Researcher: This site on an ArsR family transcriptional regulator mixes greasy side chains with charged ones. A nanobody has to cover the first kind without stranding the second away from water.

The target is: MRDLLTLLPETRKRVLRYLCSCRDDDRPRTIQHISKEAKLSFSTVKKIILRELAPKGYVKVYEIGRVKIIVPTEKLKEVCEVLETEQAQ

The starting nanobody is: QVQLQESGGGLVQAGGSLRLSCAASGYTGPIIIMGWYRQAPGKEREFVAAIFSSGTTFYADSVKGRFTISRDNAKNTVYLQMNSLKPEDTAVYYCAAFRFARGRLTIYWGQGTQVTVSS

Co-folded model of the target and the binder:
């Protein structure tokens, strides 16, 4: 049986793991905060969020002033369950 | 049912200071982000400042260094200290509260308070 998580680059898994760790916390996150916690460059995180996760509905992006606020959606929950199973290995 | 009530607006001479307050009521959870927007006659409403529940702050470039946003968690109140006021700061100032739940944003607006800066 194919493990869908083995198809994801590690950079995407790191962003997703962070977002999953705070999915039950309604606190919004910035790209800079995610960059720090996932240990990835700002530009890498911005691309993953804006070009991949948001269009697929895993996060919503709001603008407050010039700051982008990243909010996990209920759709992310499915991915989080799979990632948490992989992490326990 | 979040209600926002602004106060502290008025008339002040250029170079002067004002402190705006916004008290939030009618909610059952934390207000994650609070902020201030302003609208001058004939212009669109623009962002001024925001403060996160974590204490992190953000400012529009036009006010950075002159305005300071803060909050008092015990009073559920956000403040905008406005120093070195310019005639260009003349506007109606609106308090905003942002509540996020399950990927949904709800924005609550106050009715606004007038700030007039004369030269």
């Amino acid at each position: 049986m194919r493990d869908l998580l083995t198809l994801l680059p590690e950079t995407r898994k790191r962003v997703l793991r962070y977002l999953c760790s705070c999915r039950d916390d309604d606190r919004p996150r910035t790209i800079q905060h995610i960059s720090k916690e996932a240990k990835l460059s700002f530009s890498t995180v911005k691309k993953i969020i804006l070009r991949e996760l948001a269009p697929k509905g895993y996060v919503k992006v709001y603008e407050i002033g010039r700051v982008k606020i990243i909010v996990p959606t209920e759709k992310l929950k499915e991915v989080c369950e799979v990632l948490e199973t992989e992490q326990a290995q | 049912q979040v209600q926002l009530q602004e106060s502290g607006g008025g008339l002040v001479q250029a170079g002067g200071s004002l402190r705006l307050s916004c008290a939030a009521s009618g909610y059952t959870g934390p207000i994650i982000i609070m902020g201030w927007y302003r609208q001058a006659p004939g212009k669109e409403r623009e962002f001024v400042a925001a403060i996160f529940s974590s204490g992190t702050t953000f400012y529009a470039d036009s006010v950075k260094g002159r305005f300071t946003i803060s909050r008092d968690n015990a009073k559920n109140t956000v403040y905008l200290q406005m120093n070195s006021l310019k005639p260009e700061d003349t506007a109606v100032y609106y308090c905003a509260a942002f509540r996020f739940a399950r990927g949904r944003l709800t924005i609550y607006w106050g009715q606004g308070t007038q700030v007039t800066v004369s030269s």

Modeller: All structures and binding effects here are computational predictions, with no experimental measurements behind them. Numbering is sequential along each chain, not by an antibody scheme. Each variant is built on and compared with the template, the best design so far.

Researcher: If the binder has isoleucine in place of Phe52 and threonine in place of Ser53, does binding go down?

Modeller: Yes, predicted binding drops. Both CDR2 mutations add branching near the backbone, but neither design has a reliable pose, so contacts cannot explain the loss.

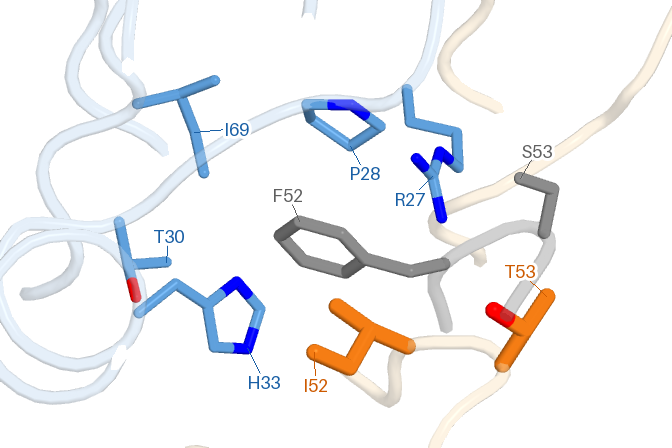
Isoleucine in place of Phe52 and threonine in place of Ser53, with old side chains gray, new ones orange, and target residues including Pro28, Thr30 and Ile69 blue. In every panel, a dashed line is a polar contact in that particular model; only those that persist from model to model count as bonds in the text.

Researcher: Is isoleucine in place of Phe52, with lysine in place of Arg102, an upgrade or a downgrade?

Modeller: A predicted downgrade. CDR2 loses a ring while CDR3 keeps its charge, and the pose remains uncertain. Ile52 is common to both losses, which makes it a suspect without isolating it.

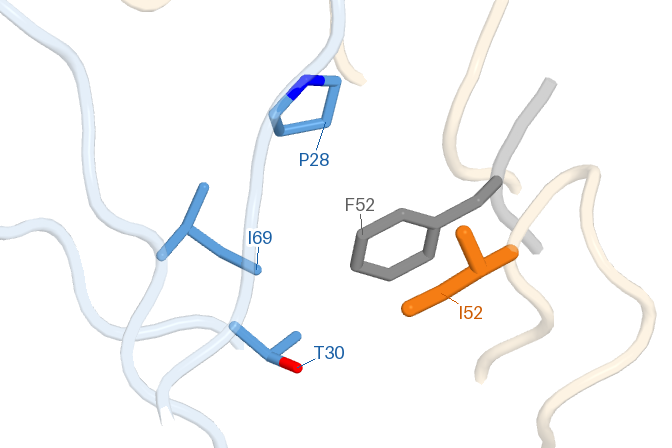
Isoleucine in place of Phe52, with target Pro28, Thr30 and Ile69.

Researcher: Tell me if isoleucine in place of Phe98 compromises binding.

Modeller: Yes, modelled binding is compromised. This CDR3 position may prefer a broad ring to a smaller, branched side chain, though there is no dependable pose to confirm that.

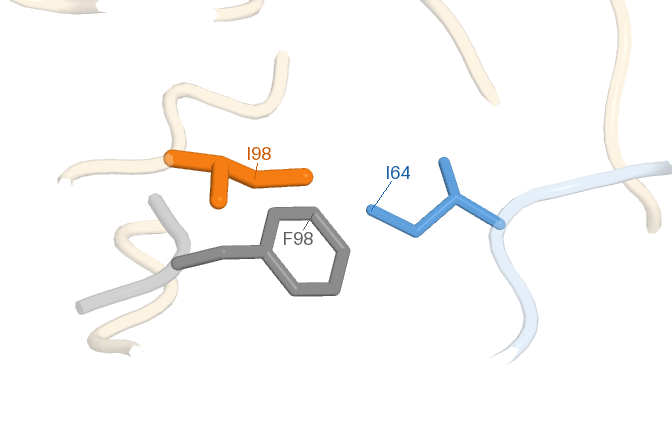
Isoleucine in place of Phe98, with target Ile64.

Researcher: Does lysine in place of Ser53, with serine in place of Ala101, hold the target more firmly?

Modeller: No, about as firmly, by prediction. The template's placement is uncertain, but here Lys53 lies against the target's oppositely charged Asp26, while Ser101 in CDR3 finds no lasting partner. Neither mutation is kept.

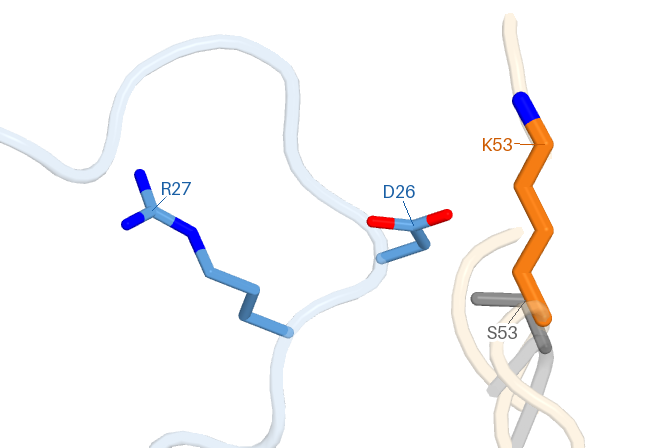
Lysine in place of Ser53, with target Asp26 and Arg27.

Researcher: Is methionine in place of Ile33 worth pursuing?

Modeller: No, it is predicted to bind worse. A longer, more flexible side chain may fit this CDR1 position less well, but neither design docks clearly enough to tell.

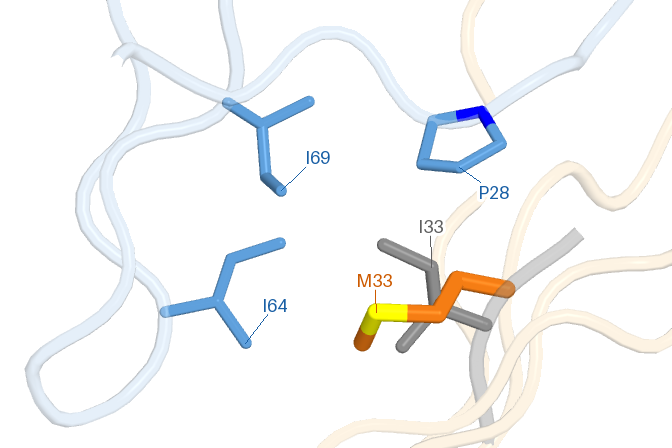
Methionine in place of Ile33, with target Pro28, Ile64 and Ile69.

Researcher: Rate leucine in place of Phe52 together with arginine in place of Tyr59.

Modeller: Neutral, most likely, on the predictions. CDR2 gives up aromatic rings and gains a charge at no apparent net cost. The pose stays unresolved and the template stands.

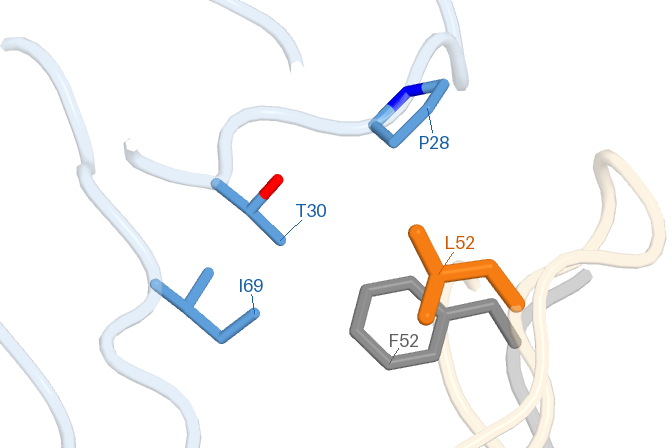
Leucine in place of Phe52, with target Pro28, Thr30 and Ile69.

Researcher: So with histidine in place of Leu105, does binding go down?

Modeller: No, computed binding holds steady. His105 in CDR3 rests against target Tyr62 and hydrogen-bonds to it. The leucine's contacts are uncertain, so this may be no net gain.

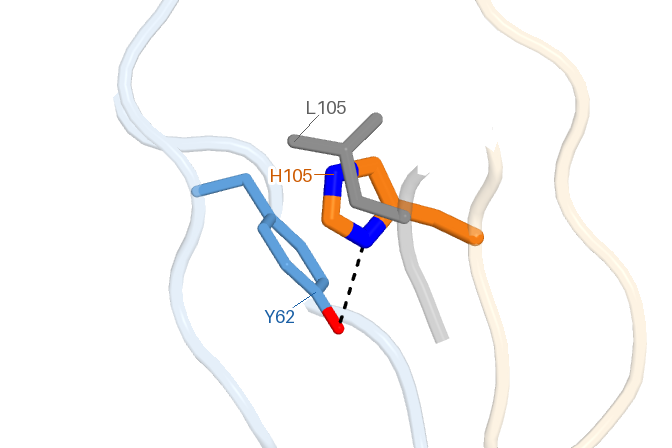
Histidine in place of Leu105, with target Tyr62.

Researcher: Is tyrosine in place of Phe52, with tryptophan in place of Leu105, an upgrade or a downgrade?

Modeller: A downgrade in the models. Both side chains grow, so crowding is possible, but without a trustworthy pose I cannot blame either.

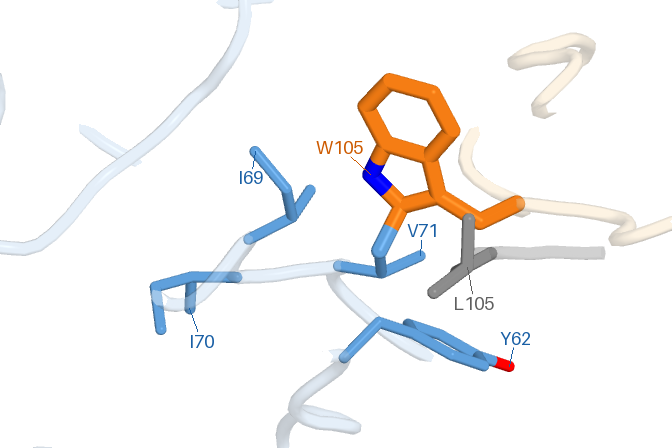
Tryptophan in place of Leu105, with the old binder overlaid on the new pose beside target Tyr62, Ile69, Ile70 and Val71.

Researcher: Tell me if leucine in place of Gly103 compromises binding.

Modeller: No, predicted binding is intact. CDR3 seems to tolerate a side chain here, although this greasy one brings no advantage and no settled pose. The starting design remains the template.

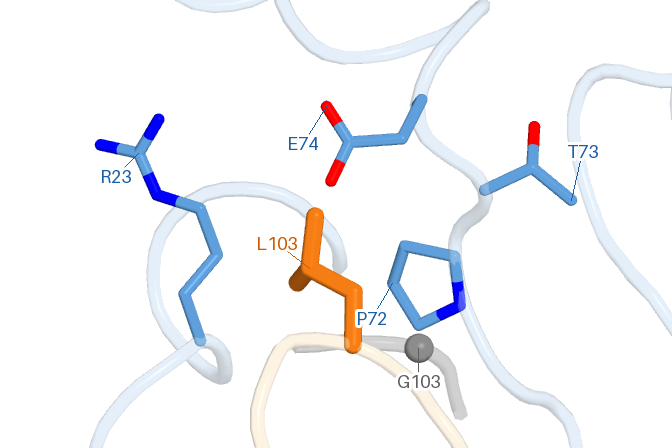
Leucine in place of Gly103, with the old binder overlaid on the new pose beside target Arg23, Pro72, Thr73 and Glu74.

Researcher: I'm curious whether glutamate in place of Arg104 leaves the target bound more firmly.

Modeller: Yes, more firmly, by prediction. Where the arginine has no clear placement, Glu104 in CDR3 forms a salt bridge with target Lys60. Reversing the charge plausibly turns repulsion into attraction. This variant becomes the template.

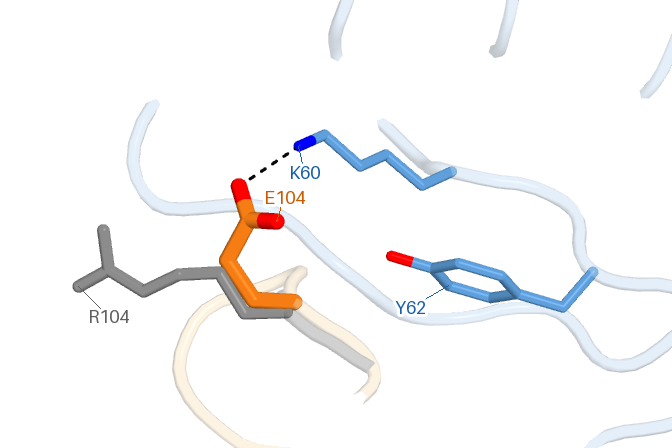
Glutamate in place of Arg104, with target Lys60 and Tyr62.

Researcher: Is tyrosine in place of Phe98, with isoleucine in place of Phe100, worth pursuing?

Modeller: Not for predicted binding, which is about unchanged. Either ring at 98 meets target Ile64. Ile100 keeps the contact with target Val71 but trades Tyr62 and Ile69 for Arg29. Binder Ser53 and Leu105 pick up target Asp26 and Val71 respectively, while binder Gly103 loses its backbone hydrogen bond to target Tyr62. These changes may cancel.

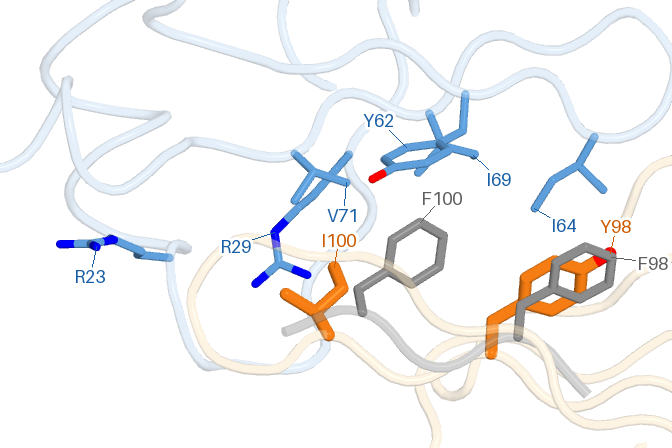
Isoleucine in place of Phe100 and tyrosine in place of Phe98, with target Arg29, Tyr62, Ile64, Ile69 and Val71.

Researcher: Rate threonine in place of Arg102.

Modeller: Most likely neutral, as computed. The arginine has no consistent partner, and the shorter threonine touches target Glu74 without evident benefit. The template is unchanged.

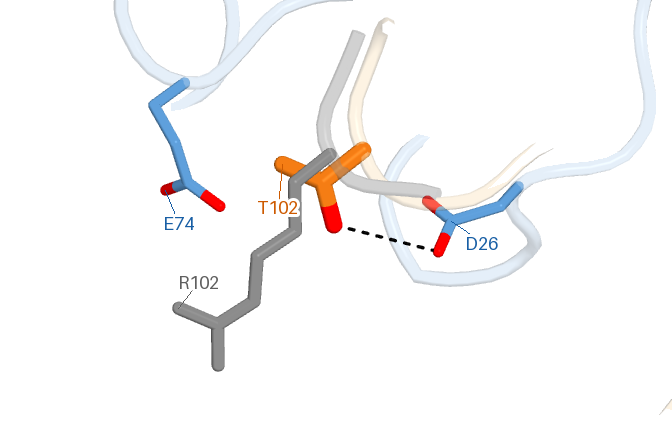
Threonine in place of Arg102, with target Asp26 and Glu74.

Researcher: With tyrosine in place of both Ile32 and Thr56, does binding go down?

Modeller: No, predicted binding goes up. In CDR1, Ile32 contacts only target Asp26, whereas Tyr32 spreads over Asp26, Arg27 and Pro28. In CDR2, Tyr56 grazes target Thr30 and Val67, where threonine has no stable contact. Binder Phe58 also gains target Ile64. Broader coverage of the target's loop may help, but the mutations share the credit, and both join Glu104 in the template.

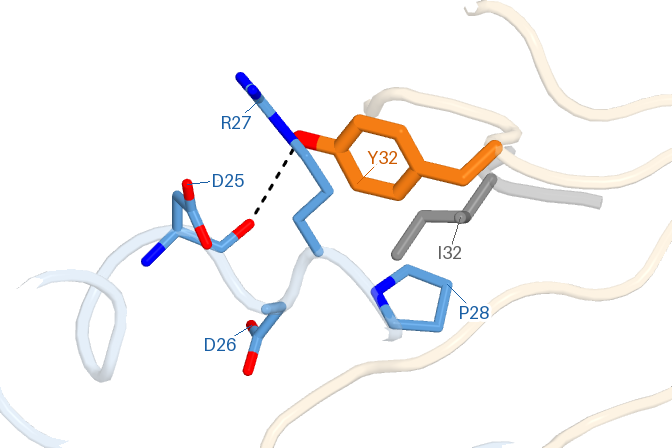
Tyrosine in place of Ile32, with target Asp25, Asp26, Arg27 and Pro28.

Researcher: Is tyrosine in place of Ile33, with tryptophan in place of Glu104, an upgrade or a downgrade?

Modeller: A large predicted downgrade. In the template, Ile33 nestles against target Pro28, Ile64 and Ile69, and Glu104 pairs with target Lys60. The variant no longer docks convincingly. Crowding that hydrophobic patch, removing the charge, or both could be responsible.

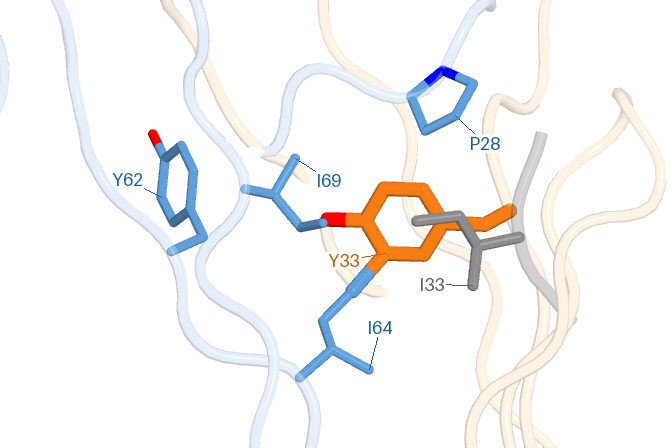
Tyrosine in place of Ile33, with target Pro28, Tyr62, Ile64 and Ile69.

Researcher: Tell me if histidine in place of Arg102, with isoleucine in place of Leu105, compromises binding.

Modeller: No, modelled binding is about the same. Arg102 only brushes target Asp26 and Glu74, while His102 hydrogen-bonds to Glu74. Ile105 still meets target Tyr62 but lacks the leucine's backbone hydrogen bond to it, and binder Phe100 loses that ring too. It looks like an even trade, and neither mutation is kept.

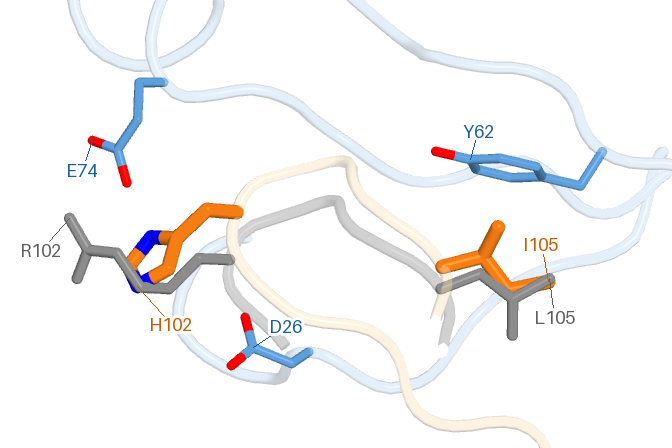
Histidine in place of Arg102 and isoleucine in place of Leu105, with target Asp26, Tyr62 and Glu74.

Researcher: Does lysine in place of Arg102, on its own, hold the target more firmly?

Modeller: No, the predicted grip is much the same. The arginine's glancing contacts give way to a backbone hydrogen bond with target Asp26. However, binder Lys64 comes near target Arg66, and those like charges may offset it. Arg102 stays.

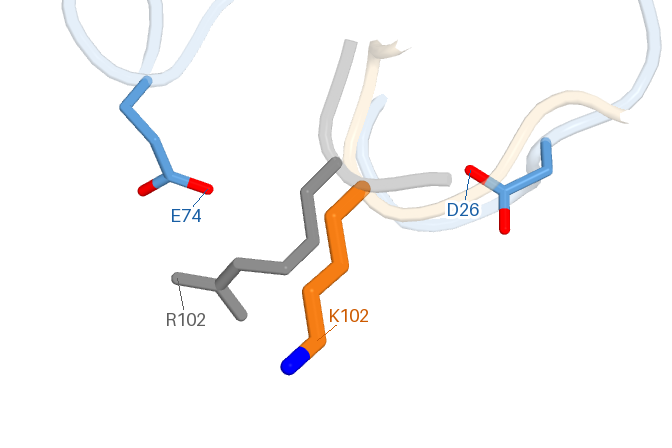
Lysine in place of Arg102, with target Asp26 and Glu74.

Researcher: Is glutamine in place of Phe100, with glutamate in place of Gly103, worth pursuing?

Modeller: Yes, it is predicted to bind far better. Phe100 lies against target Pro28, Tyr62, Ile69 and Val71; Gln100 keeps only Val71 but hydrogen-bonds to target Arg29. Glu103 gives up the glycine's backbone bond to target Tyr62, settles against target Thr73 and Glu74, and hydrogen-bonds to the latter's backbone. Binder Tyr32 gains a hydrogen bond to the Arg29 backbone, and binder Leu105 reaches target Ile69.

Greasy replacements at 100 and 103 bring no gain in the earlier variants, so polar groups may suit this edge better, although neither mutation is isolated. Both enter the template.

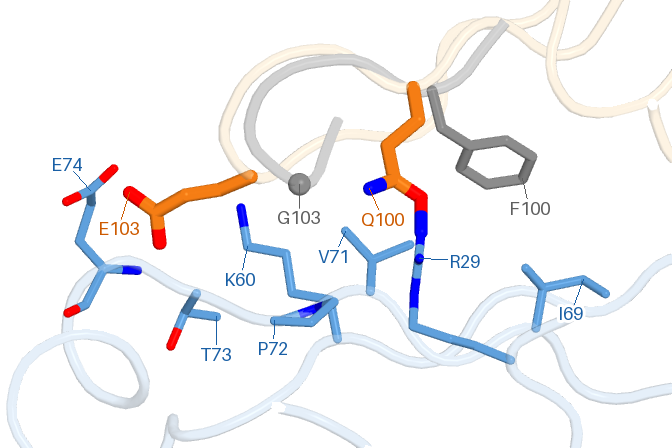
Glutamate in place of Gly103 and glutamine in place of Phe100, with target residues including Arg29, Val71, Thr73 and Glu74.

Researcher: Rate glutamate in place of Tyr32 together with isoleucine in place of Phe52.

Modeller: Very harmful, most likely, on the predictions. Glu32 touches target Pro28 but loses the tyrosine's packing and hydrogen bond with target Arg29, and binder Gln100 loses its bond there too. Ile52 keeps none of the phenylalanine's hold on target Pro28, Thr30 and Ile69. Either mutation could loosen the grip on this loop.

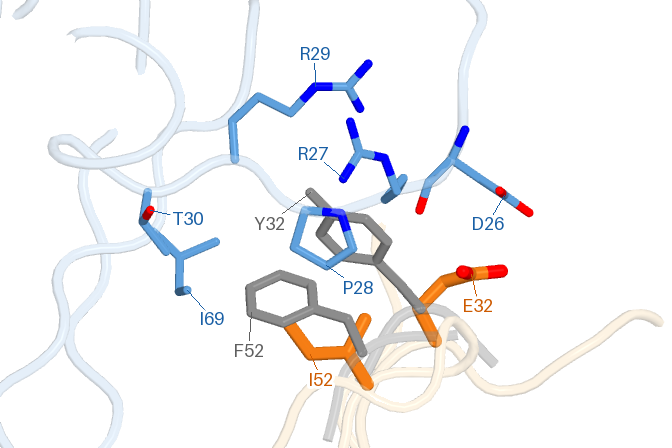
Glutamate in place of Tyr32 and isoleucine in place of Phe52, with target residues including Pro28, Arg29, Thr30 and Ile69.

Researcher: With threonine in place of Tyr32 and phenylalanine in place of Tyr56, does binding go down?

Modeller: Yes, computed binding drops sharply. Thr32 loses target Arg29 and finds no regular partner, perhaps being too short. Phe56 still leans on target His33 but lacks the hydroxyl for the tyrosine's hydrogen bond to target Gln32. The two effects cannot be separated.

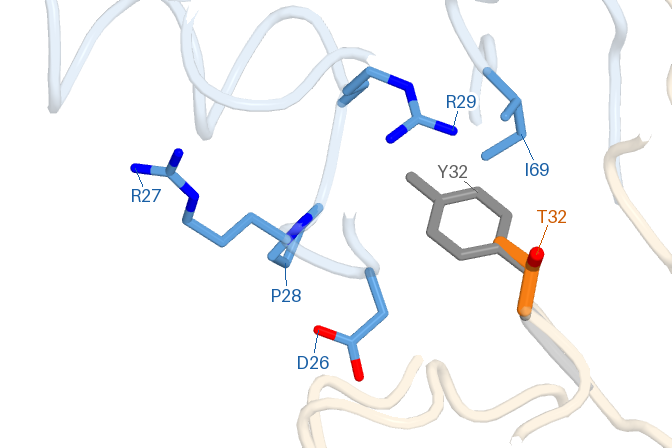
Threonine in place of Tyr32, with target Asp26, Arg27, Pro28, Arg29 and Ile69.

Researcher: Which design is best overall?

Modeller: The one carrying Tyr32, Tyr56, Gln100, Glu103 and Glu104. It has a confidently modelled interface and is predicted to bind far better than the start.

Its sequence is: QVQLQESGGGLVQAGGSLRLSCAASGYTGPIYIMGWYRQAPGKEREFVAAIFSSGYTFYADSVKGRFTISRDNAKNTVYLQMNSLKPEDTAVYYCAAFRQAREELTIYWGQGTQVTVSS

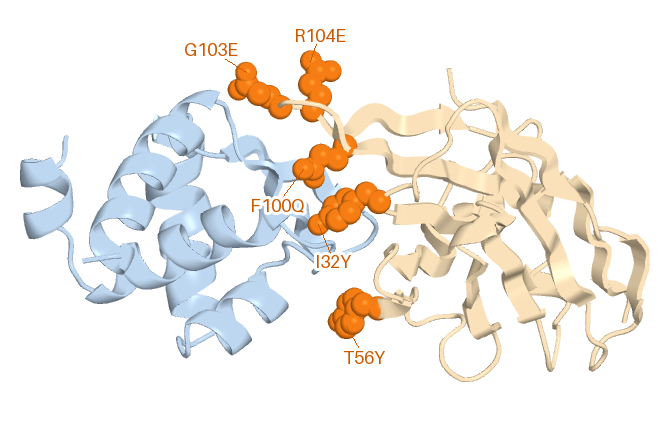
The whole final complex, with the target pale blue, the binder pale orange, and side chains that differ from the start as orange spheres.

Researcher: What does this target want from a binder?

Modeller: The predictions favor hydrophobic cover for the target's strand residues Tyr62, Ile64, Val67 and Ile69, supplied by binder Ile33, Phe47, Phe52, Phe58, Phe98 and Leu105. Around that, they favor side chains that both pack and hydrogen-bond: Tyr32 and Gln100 at target Arg29, Tyr56 at target Gln32 and His33, and Glu103 at target Thr73 and Glu74.

Acidic residues appear to suit the nearby positive charges. Framework Asp61 pairs with target Arg66, and glutamate is favored over arginine at binder position 104, although its bridge to target Lys60 is not among the final contacts. Binder position 102 seems tolerant.

The predictions argue against methionine at binder position 33 and isoleucine at 98. Less certainly, because those mutations come in pairs, they also argue against isoleucine at 52, bulky aromatics at 33 and 104, and giving up the tyrosine at 32.